# Reviewing a minibinder against the flagellar protein FlbD

The surface of FlbD (from Bacillota) covered by this binder had two main parts: a helical face, with hydrophobic side chains bordered by charged ones, and an extended C-terminal strand with its backbone available for pairing.

Target sequence: MIEVTRLNGKDFVLNAELIEVMEETPDTVITLTTGHKYVVKESLDEILDKIFTYKKNIIGNIHVVKTEAE

Starting binder, 91 residues: QDMYDELYKLAKKGIITVKMLNSLLNDIYNLKKAGKKGSSSRPREFKDKDGNIILYRPTRKGDTLTLRIKTIDKKTGKARRRRMEFEIDNQ

This is the structural model for those sequences.
């Protein structure tokens, strides 16, 4: 669960597990798997940071050892 | 430098979607919970916004997680592969 802010300044809690897609055009629009859309003040980067912070607290530390691409 | 930083980069580049990220992190959580005898999840398939196919499979052996991502270009059928290794912090 993450807290986000509507354009009018009111906060609400969003289940990040339900996020299908996010776009900035230029306001951030979150589309849920349910089809519901929300326009929020946070940038994509801020929302991603909230998601990763929440997940990292649940999963714990995991170090990068190596990355490869072909 | 951690796994979350690397996945953040992939999400920013559009290589993985938020829906894929949620699925992947849940699979990794389950592999971590399974302990050192963990195994692989089956490959999971997603489509990106352009119709390209994205396959990933996280696996665990000991304290090492390996993530393989394969993308298949819809138009050409060409595959591109990424492999990442992570180490679970036991602290």
């Amino acid at each position: 669960m993450i807290e986000v802010t509507r354009l009018n300044g009111k906060d609400f809690v969003l289940n990040a597990e339900l996020i299908e897609v996010m776009e900035e055009t230029p306001d951030t629009v979150i589309t849920l798997t349910t089809g519901h859309k929300y326009v929020v003040k946070e940038s994509l980067d801020e929302i991603l940071d909230k998601i990763f912070t929440y997940k990292k607290n649940i999963i714990g530390n995991i170090h990068v050892v190596k990355t490869e691409a072909e | 430098q951690d796994m979350y930083d690397e996945l953040y980069k992939l999400a920013k580049k559009g290589i993985i979607t938020v829906k894929m990220l949620n699925s992947l992190l849940n699979d990794i959580y389950n592999l971590k919970k399974a302990g050192k005898k963990g195994s692989s999840s089956r490959p999971r398939e997603f489509k990106d916004k352009d119709g390209n196919i994205i396959l990933y499979r996280p696996t665990r052996k000991g304290d090492t997680l390996t993530l393989r991502i394969k993308t298949i270009d819809k138009k050409t059928g060409k595959a591109r592969r990424r492999r990442m290794e992570f180490e679970i912090d036991n602290q």

The binder laid its first two helices against the helical face and paired its fifth strand with the target's tail. All structures and binding effects here were computed, and confirming them would take experiments.

## 1. D2M + M3V + L21Y + Y29T

Set against the starting design, the D2M + M3V + L21Y + Y29T variant was predicted to bind far less well. Binder residue 2 traded a salt bridge with target Lys56 for contact with Asn61 and His63, while Val3 kept methionine's hold on target Ile62. In the second helix, Tyr21 met target Leu48 and Ile51 instead of Phe52, and the small Thr29 only grazed Ile58 and Ile59. Binder Leu7 also lost Phe52, and Tyr8 its hydrogen bond to target Asp45. Poorer hydrophobic coverage may have mattered, but no single mutation could be blamed.

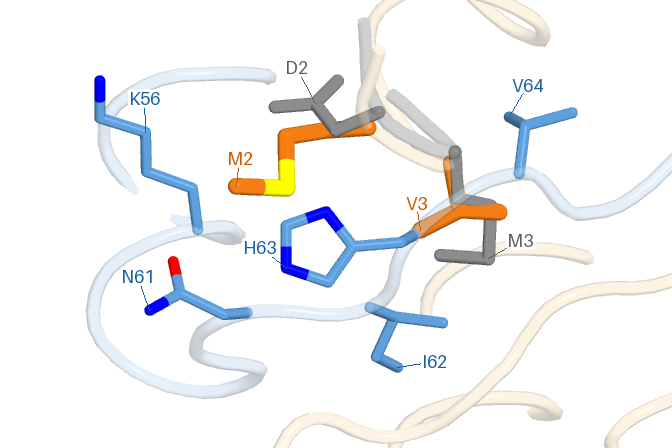
D2M and M3V near target Lys56 and Asn61 to Val64, with old side chains gray, new ones orange and target residues blue. Each close-up shows one of several predicted models, with close polar atoms joined by dashes; the discussion ignores those that don't recur across predictions.

## 2. E85D

The computed effect of E85D on binding was neutral. This fifth-strand residue hydrogen-bonded to target Val65 and Lys66 through its backbone, which a shorter side chain left intact. Binder Arg83 no longer sat near the like-charged target Lys66, without evident benefit. The starting design stayed ahead.

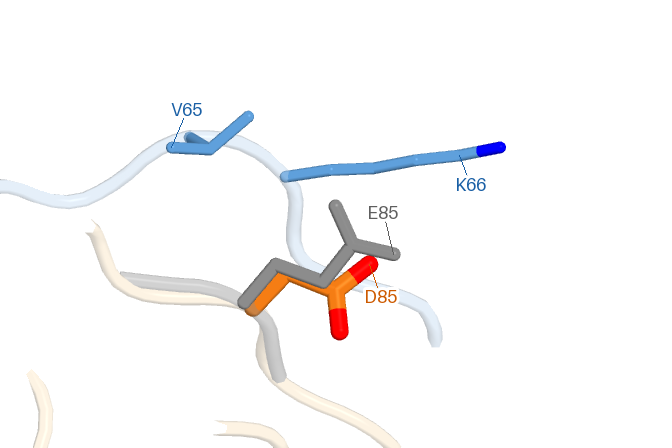
E85D beside target Val65 and Lys66.

## 3. K12R

With K12R, binding was expected to be better, and this variant became the current lead. In the first helix, lysine had offered only a salt bridge to target Asp45. Arginine kept it and also lay against Leu44, Asp45 and Leu48, suggesting that its longer reach and flat guanidinium group added useful packing. Elsewhere, binder Thr17 gained contact with target Val21, and binder Lys49 with target Glu23.

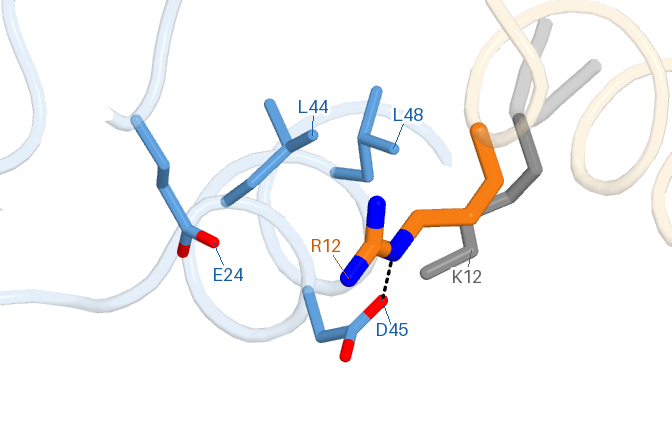
K12R with target Glu24, Leu44, Asp45 and Leu48.

## 4. Y8I + R12K + K32L + R83K

Compared with the current lead, Y8I + R12K + K32L + R83K gave far inferior predicted binding. Binder Ile8 still touched target Phe52 but lost tyrosine's contact with Leu48 and hydrogen bond to Asp45. Lys12 kept its salt bridge but gave up target Leu44 and Leu48. Leu32 could not replace lysine's hydrogen bond to the backbone of target Ile59, whereas Lys83 preserved strand pairing with Glu68. Undoing K12R probably contributed, though the other mutations were not separated.

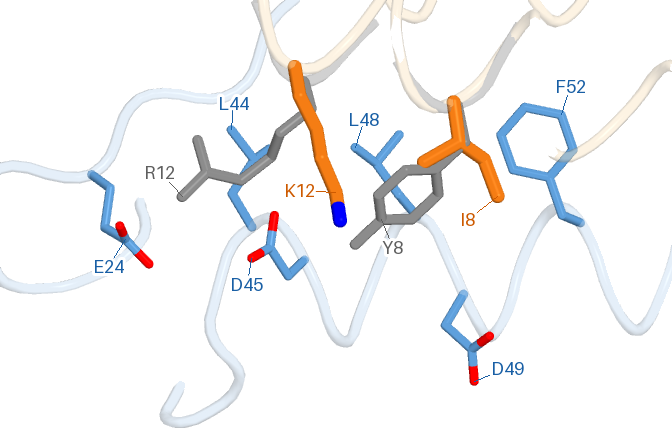
R12K and Y8I near target Leu44, Asp45, Leu48 and Phe52.

## 5. M3Y

M3Y was modelled as unfavorable for binding and was dropped. At the start of the first helix, tyrosine retained methionine's backbone hydrogen bond and packing with target Ile62. Further away, binder Glu6 lost target Thr67 and Lys49 lost Glu23, while binder Arg83 gained a salt bridge to target Glu68. These mixed shifts did not clearly explain the decline.

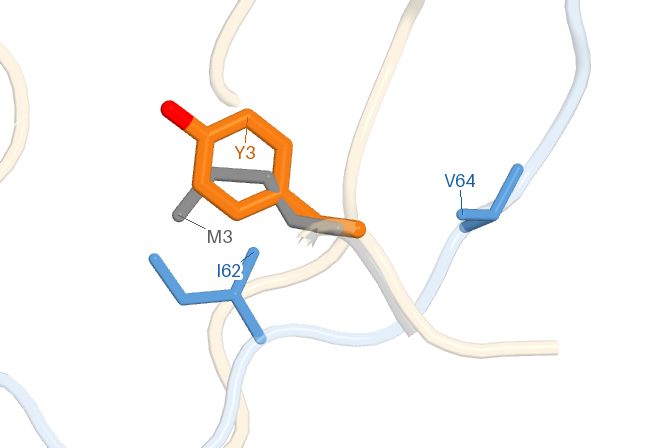
M3Y beside target Ile62 and Val64.

## 6. A79P

With A79P, binding was likely to be comparable, so the current lead stood. Neither residue at this fifth-strand position made lasting contact with the target. Proline can disrupt a strand, but this site lay just outside the stretch that paired with FlbD.

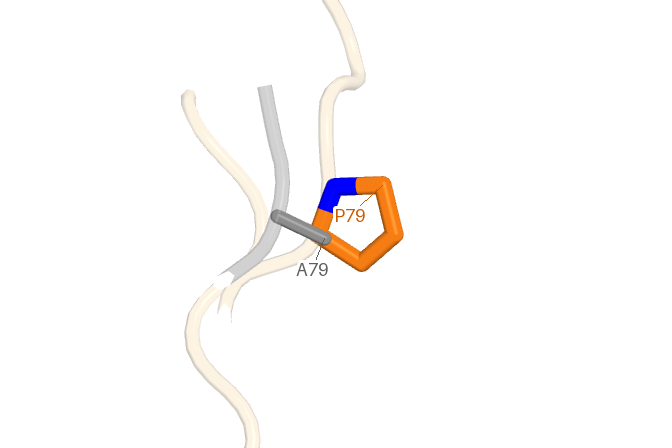
A79P, with no target residue near enough to be drawn.

## 7. P58V + R83I + E85I + D89E

The P58V + R83I + E85I + D89E variant showed superior predicted binding and became the current lead. Binder residue 58, in the third strand, stayed clear of the target. Ile83 kept the backbone bond to target Glu68 while removing a positive charge near Lys66. Ile85 kept its backbone pairing and extended its side-chain contact from target Val65 to Lys66. In the terminal loop, Glu89 added a hydrogen bond to target Asn61.

Beta-branched valine and isoleucine favor strands, so they may have steadied the binder's sheet, but the gain belonged to the set as a whole.

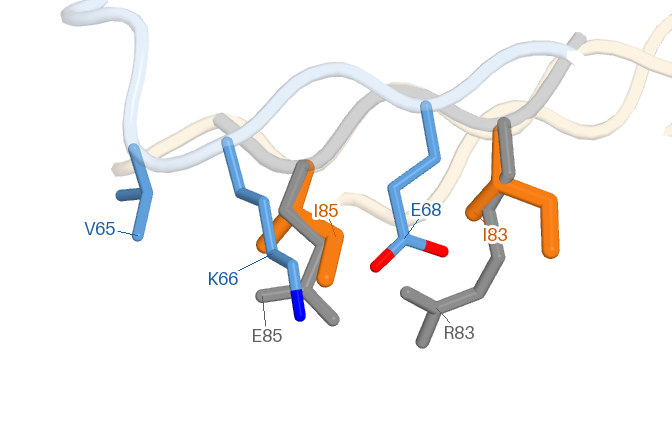
E85I and R83I along target Val65, Lys66 and Glu68.

## 8. R82M

The predicted effect of R82M was neutral, and it was not kept. In the fifth strand, methionine rested against target Ala69 as arginine had, so the positive charge appeared unnecessary.

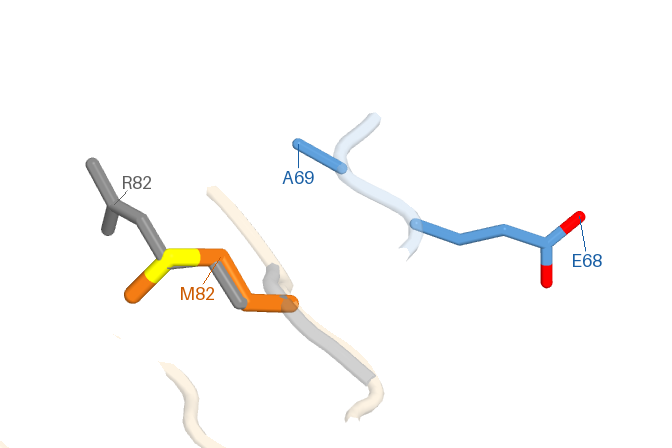
R82M beside target Glu68 and Ala69.

## 9. Y29H

With Y29H, binding was expected to be similar, leaving the current lead in place. Tyrosine in the second helix had covered target Ile58 and Ile59, whereas histidine reached only Ile59. A smaller ring apparently sufficed at this hydrophobic patch.

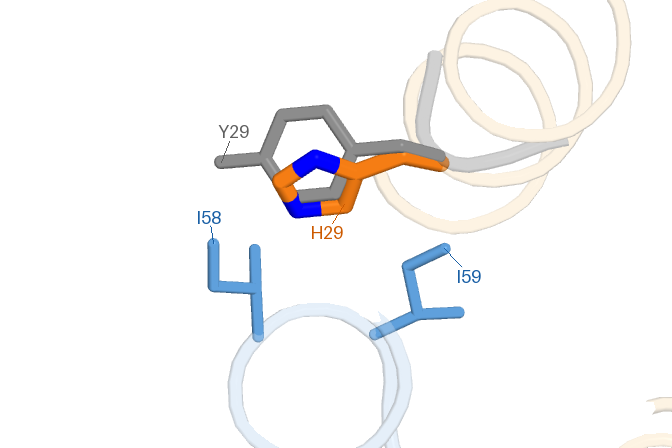
Y29H next to target Ile58 and Ile59.

## 10. E87K

Against the current lead, the E87K variant was indistinguishable in computed binding and was set aside. Both residues paired with target His63 through the backbone of the fifth strand, which probably explained why a charge reversal was tolerated.

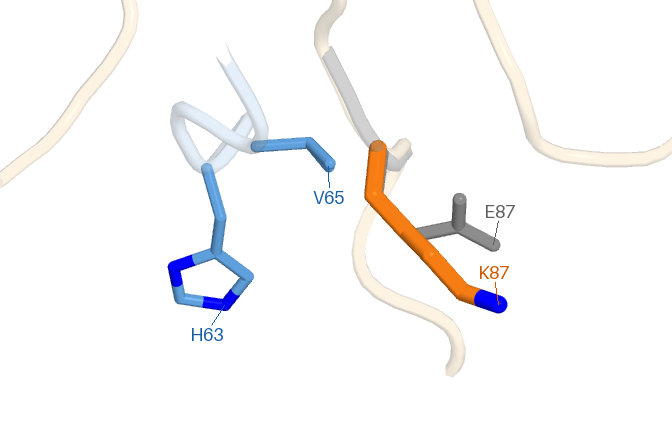
E87K near target His63 and Val65.

## 11. E89Q

E89Q was modelled as neutral for binding and was not adopted. Glutamine in the terminal loop kept the backbone bond to target Asn61 and contact with Asn61 and His63. It lost glutamate's additional hydrogen bond to Asn61, which therefore seemed dispensable.

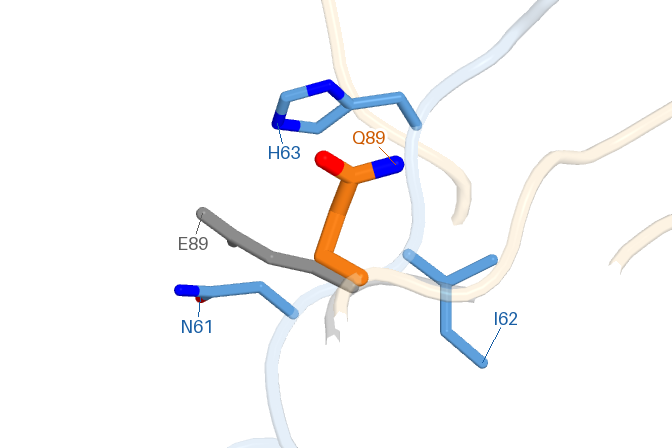
E89Q with target Asn61, Ile62 and His63.

## 12. E89D

With E89D, predicted binding was comparable, and the current lead was unchanged. Aspartate kept the backbone pairing but hydrogen-bonded to target His63 in place of the extra bond to Asn61. Binder Glu87 also gained a hydrogen bond to His63. Since this reversed D89E, that mutation was unlikely to have driven the gain in trial 7.

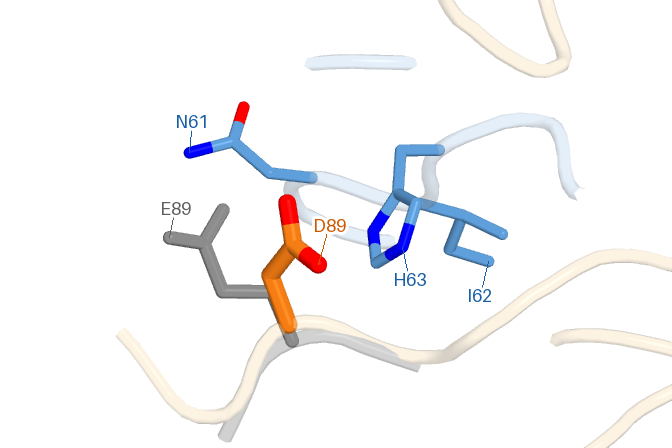
E89D beside target Asn61, Ile62 and His63.

## 13. Y4F

The Y4F variant was predicted to bind less well than the current lead and was discarded. Tyrosine in the first helix had lain against target Phe52 and Lys56 and hydrogen-bonded to the backbone of Gly60. Phenylalanine touched Lys55 and Ile59 as well, but lacked the hydroxyl for that bond. Broader packing apparently could not compensate for losing the polar anchor.

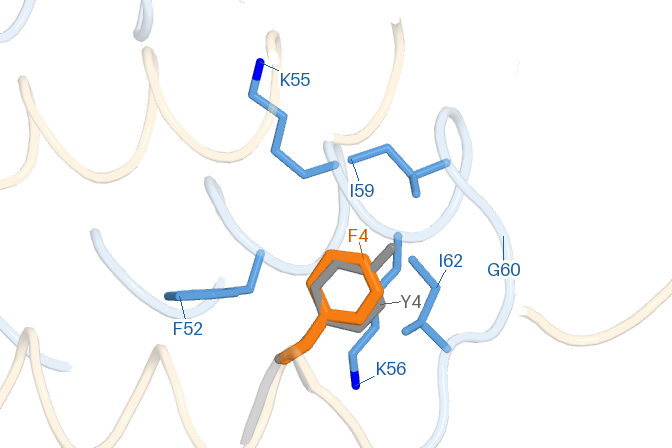
Y4F among target Phe52, Lys55, Lys56, Ile59, Gly60 and Ile62.

## 14. R82K

R82K had a neutral computed effect, and arginine was retained. Where arginine had rested on target Ala69, lysine only brushed Glu68 and Ala69. Together with R82M, this suggested that the side chain here contributed little.

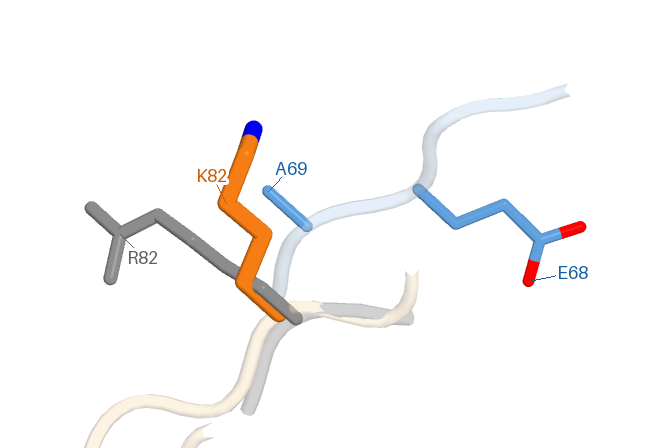
R82K near target Glu68 and Ala69.

## 15. T17K

With T17K, binding was expected to be better, and the variant became the current lead. In the loop before the second helix, threonine had made only glancing contact with target Glu20. Lysine lay against target Val21, and neighboring binder Val18 gained a backbone hydrogen bond to Glu20. No salt bridge appeared, so the benefit plausibly came from lysine's long aliphatic stem and a better-seated loop.

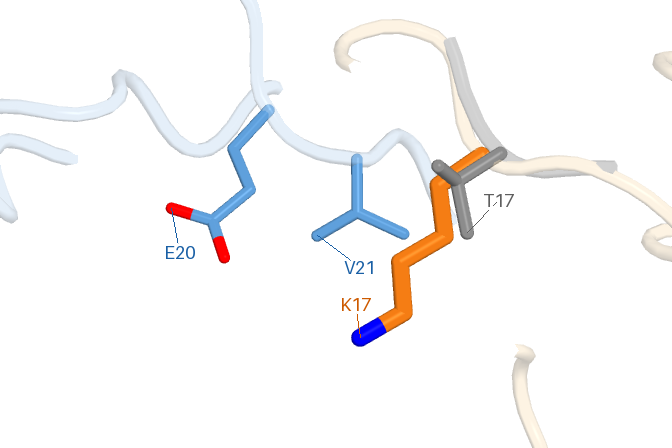
T17K beside target Glu20 and Val21.

## 16. K17R + Y29F + L65D + E89M

Measured against the current lead only by computation, K17R + Y29F + L65D + E89M gave inferior predicted binding and was dropped. Binder Arg17 kept target Val21 and added a salt bridge to Glu20, and Phe29 still covered Ile58 and Ile59. Met89 lost the additional hydrogen bond to target Asn61, as glutamine had. In the fourth strand, Asp65 gave up leucine's contact with target Ile62, while binder Ile85 and Phe86 lost their packing with target Val65 and Val64, respectively. A charge replacing a hydrophobic contact made L65D a plausible cause, but it was never tried alone.

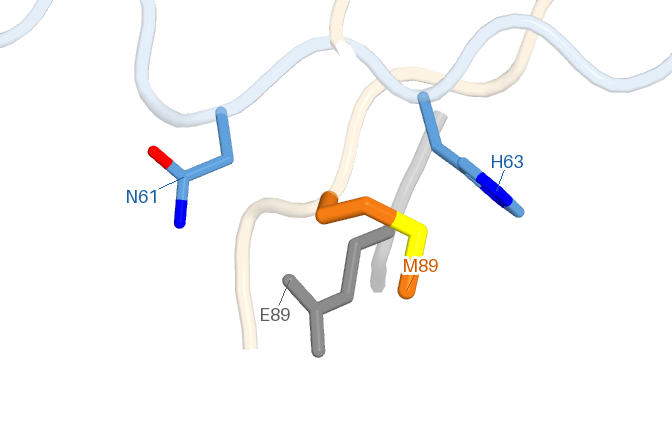
E89M next to target Asn61 and His63.

## 17. E89D

E89D, now on the lead carrying Lys17, was predicted to be neutral and was not kept. Aspartate again held the backbone bond to target Asn61 and moved its other hydrogen bond to His63. Binder Glu87 also gained a hydrogen bond to His63, echoing trial 12.

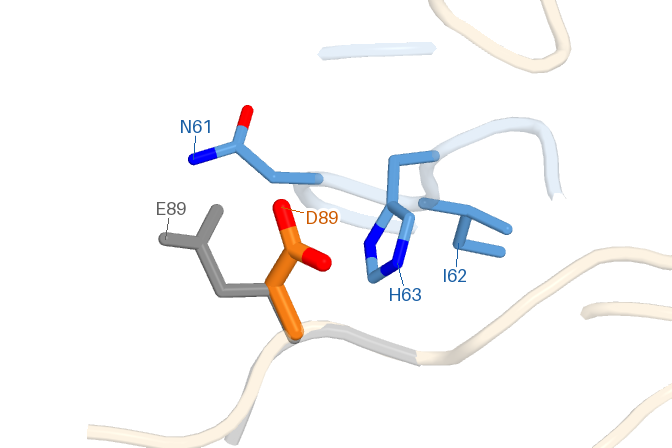
E89D with target Asn61, Ile62 and His63.

## The final design and what FlbD asks of a binder

The best design came from trial 15 and carried K12R + T17K + P58V + R83I + E85I + D89E. It was predicted to bind far better than the start, with a confidently modelled interface.

Final sequence: QDMYDELYKLARKGIIKVKMLNSLLNDIYNLKKAGKKGSSSRPREFKDKDGNIILYRVTRKGDTLTLRIKTIDKKTGKARRRIMIFEIENQ

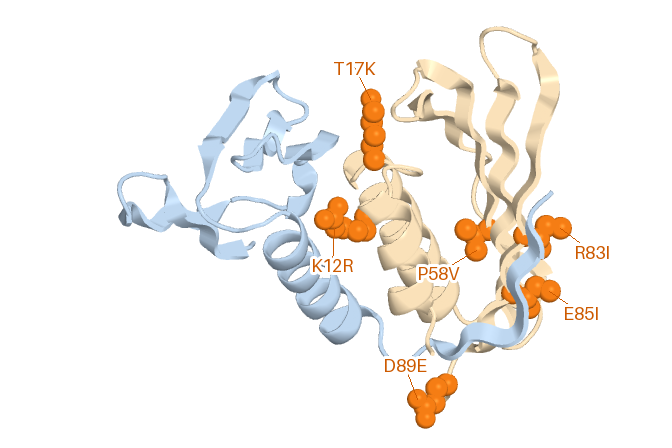
The final complex, with the target pale blue, the binder pale orange and the side chains changed from the start as orange spheres.

On the helical face, the predictions favored hydrophobic coverage edged with polar anchors. Binder Tyr4, Leu7, Tyr8 and Leu21 surrounded target Phe52, with Leu25 and a ring at position 29 over Ile59. Single mutations supported tyrosine at binder position 4 for its bond to target Gly60, arginine at 12 for Asp45 and the nearby leucines, and lysine at 17 for Val21.

Along the target's tail, the predictions favored continuous backbone pairing, with binder Met3, Leu65 and Phe86 around target Ile62. Isoleucines at binder positions 83 and 85 belonged to a favorable set, while 79, 82, 87 and 89 tolerated the single substitutions tried.

The models argued against phenylalanine at binder position 4 and tyrosine at 3. With less certainty, since these changes came in groups, they also discouraged removing the polar anchors of binder Asp2, Tyr8 and Lys32, replacing Leu21 with tyrosine, shrinking residue 29 to threonine, or putting an acid at 65.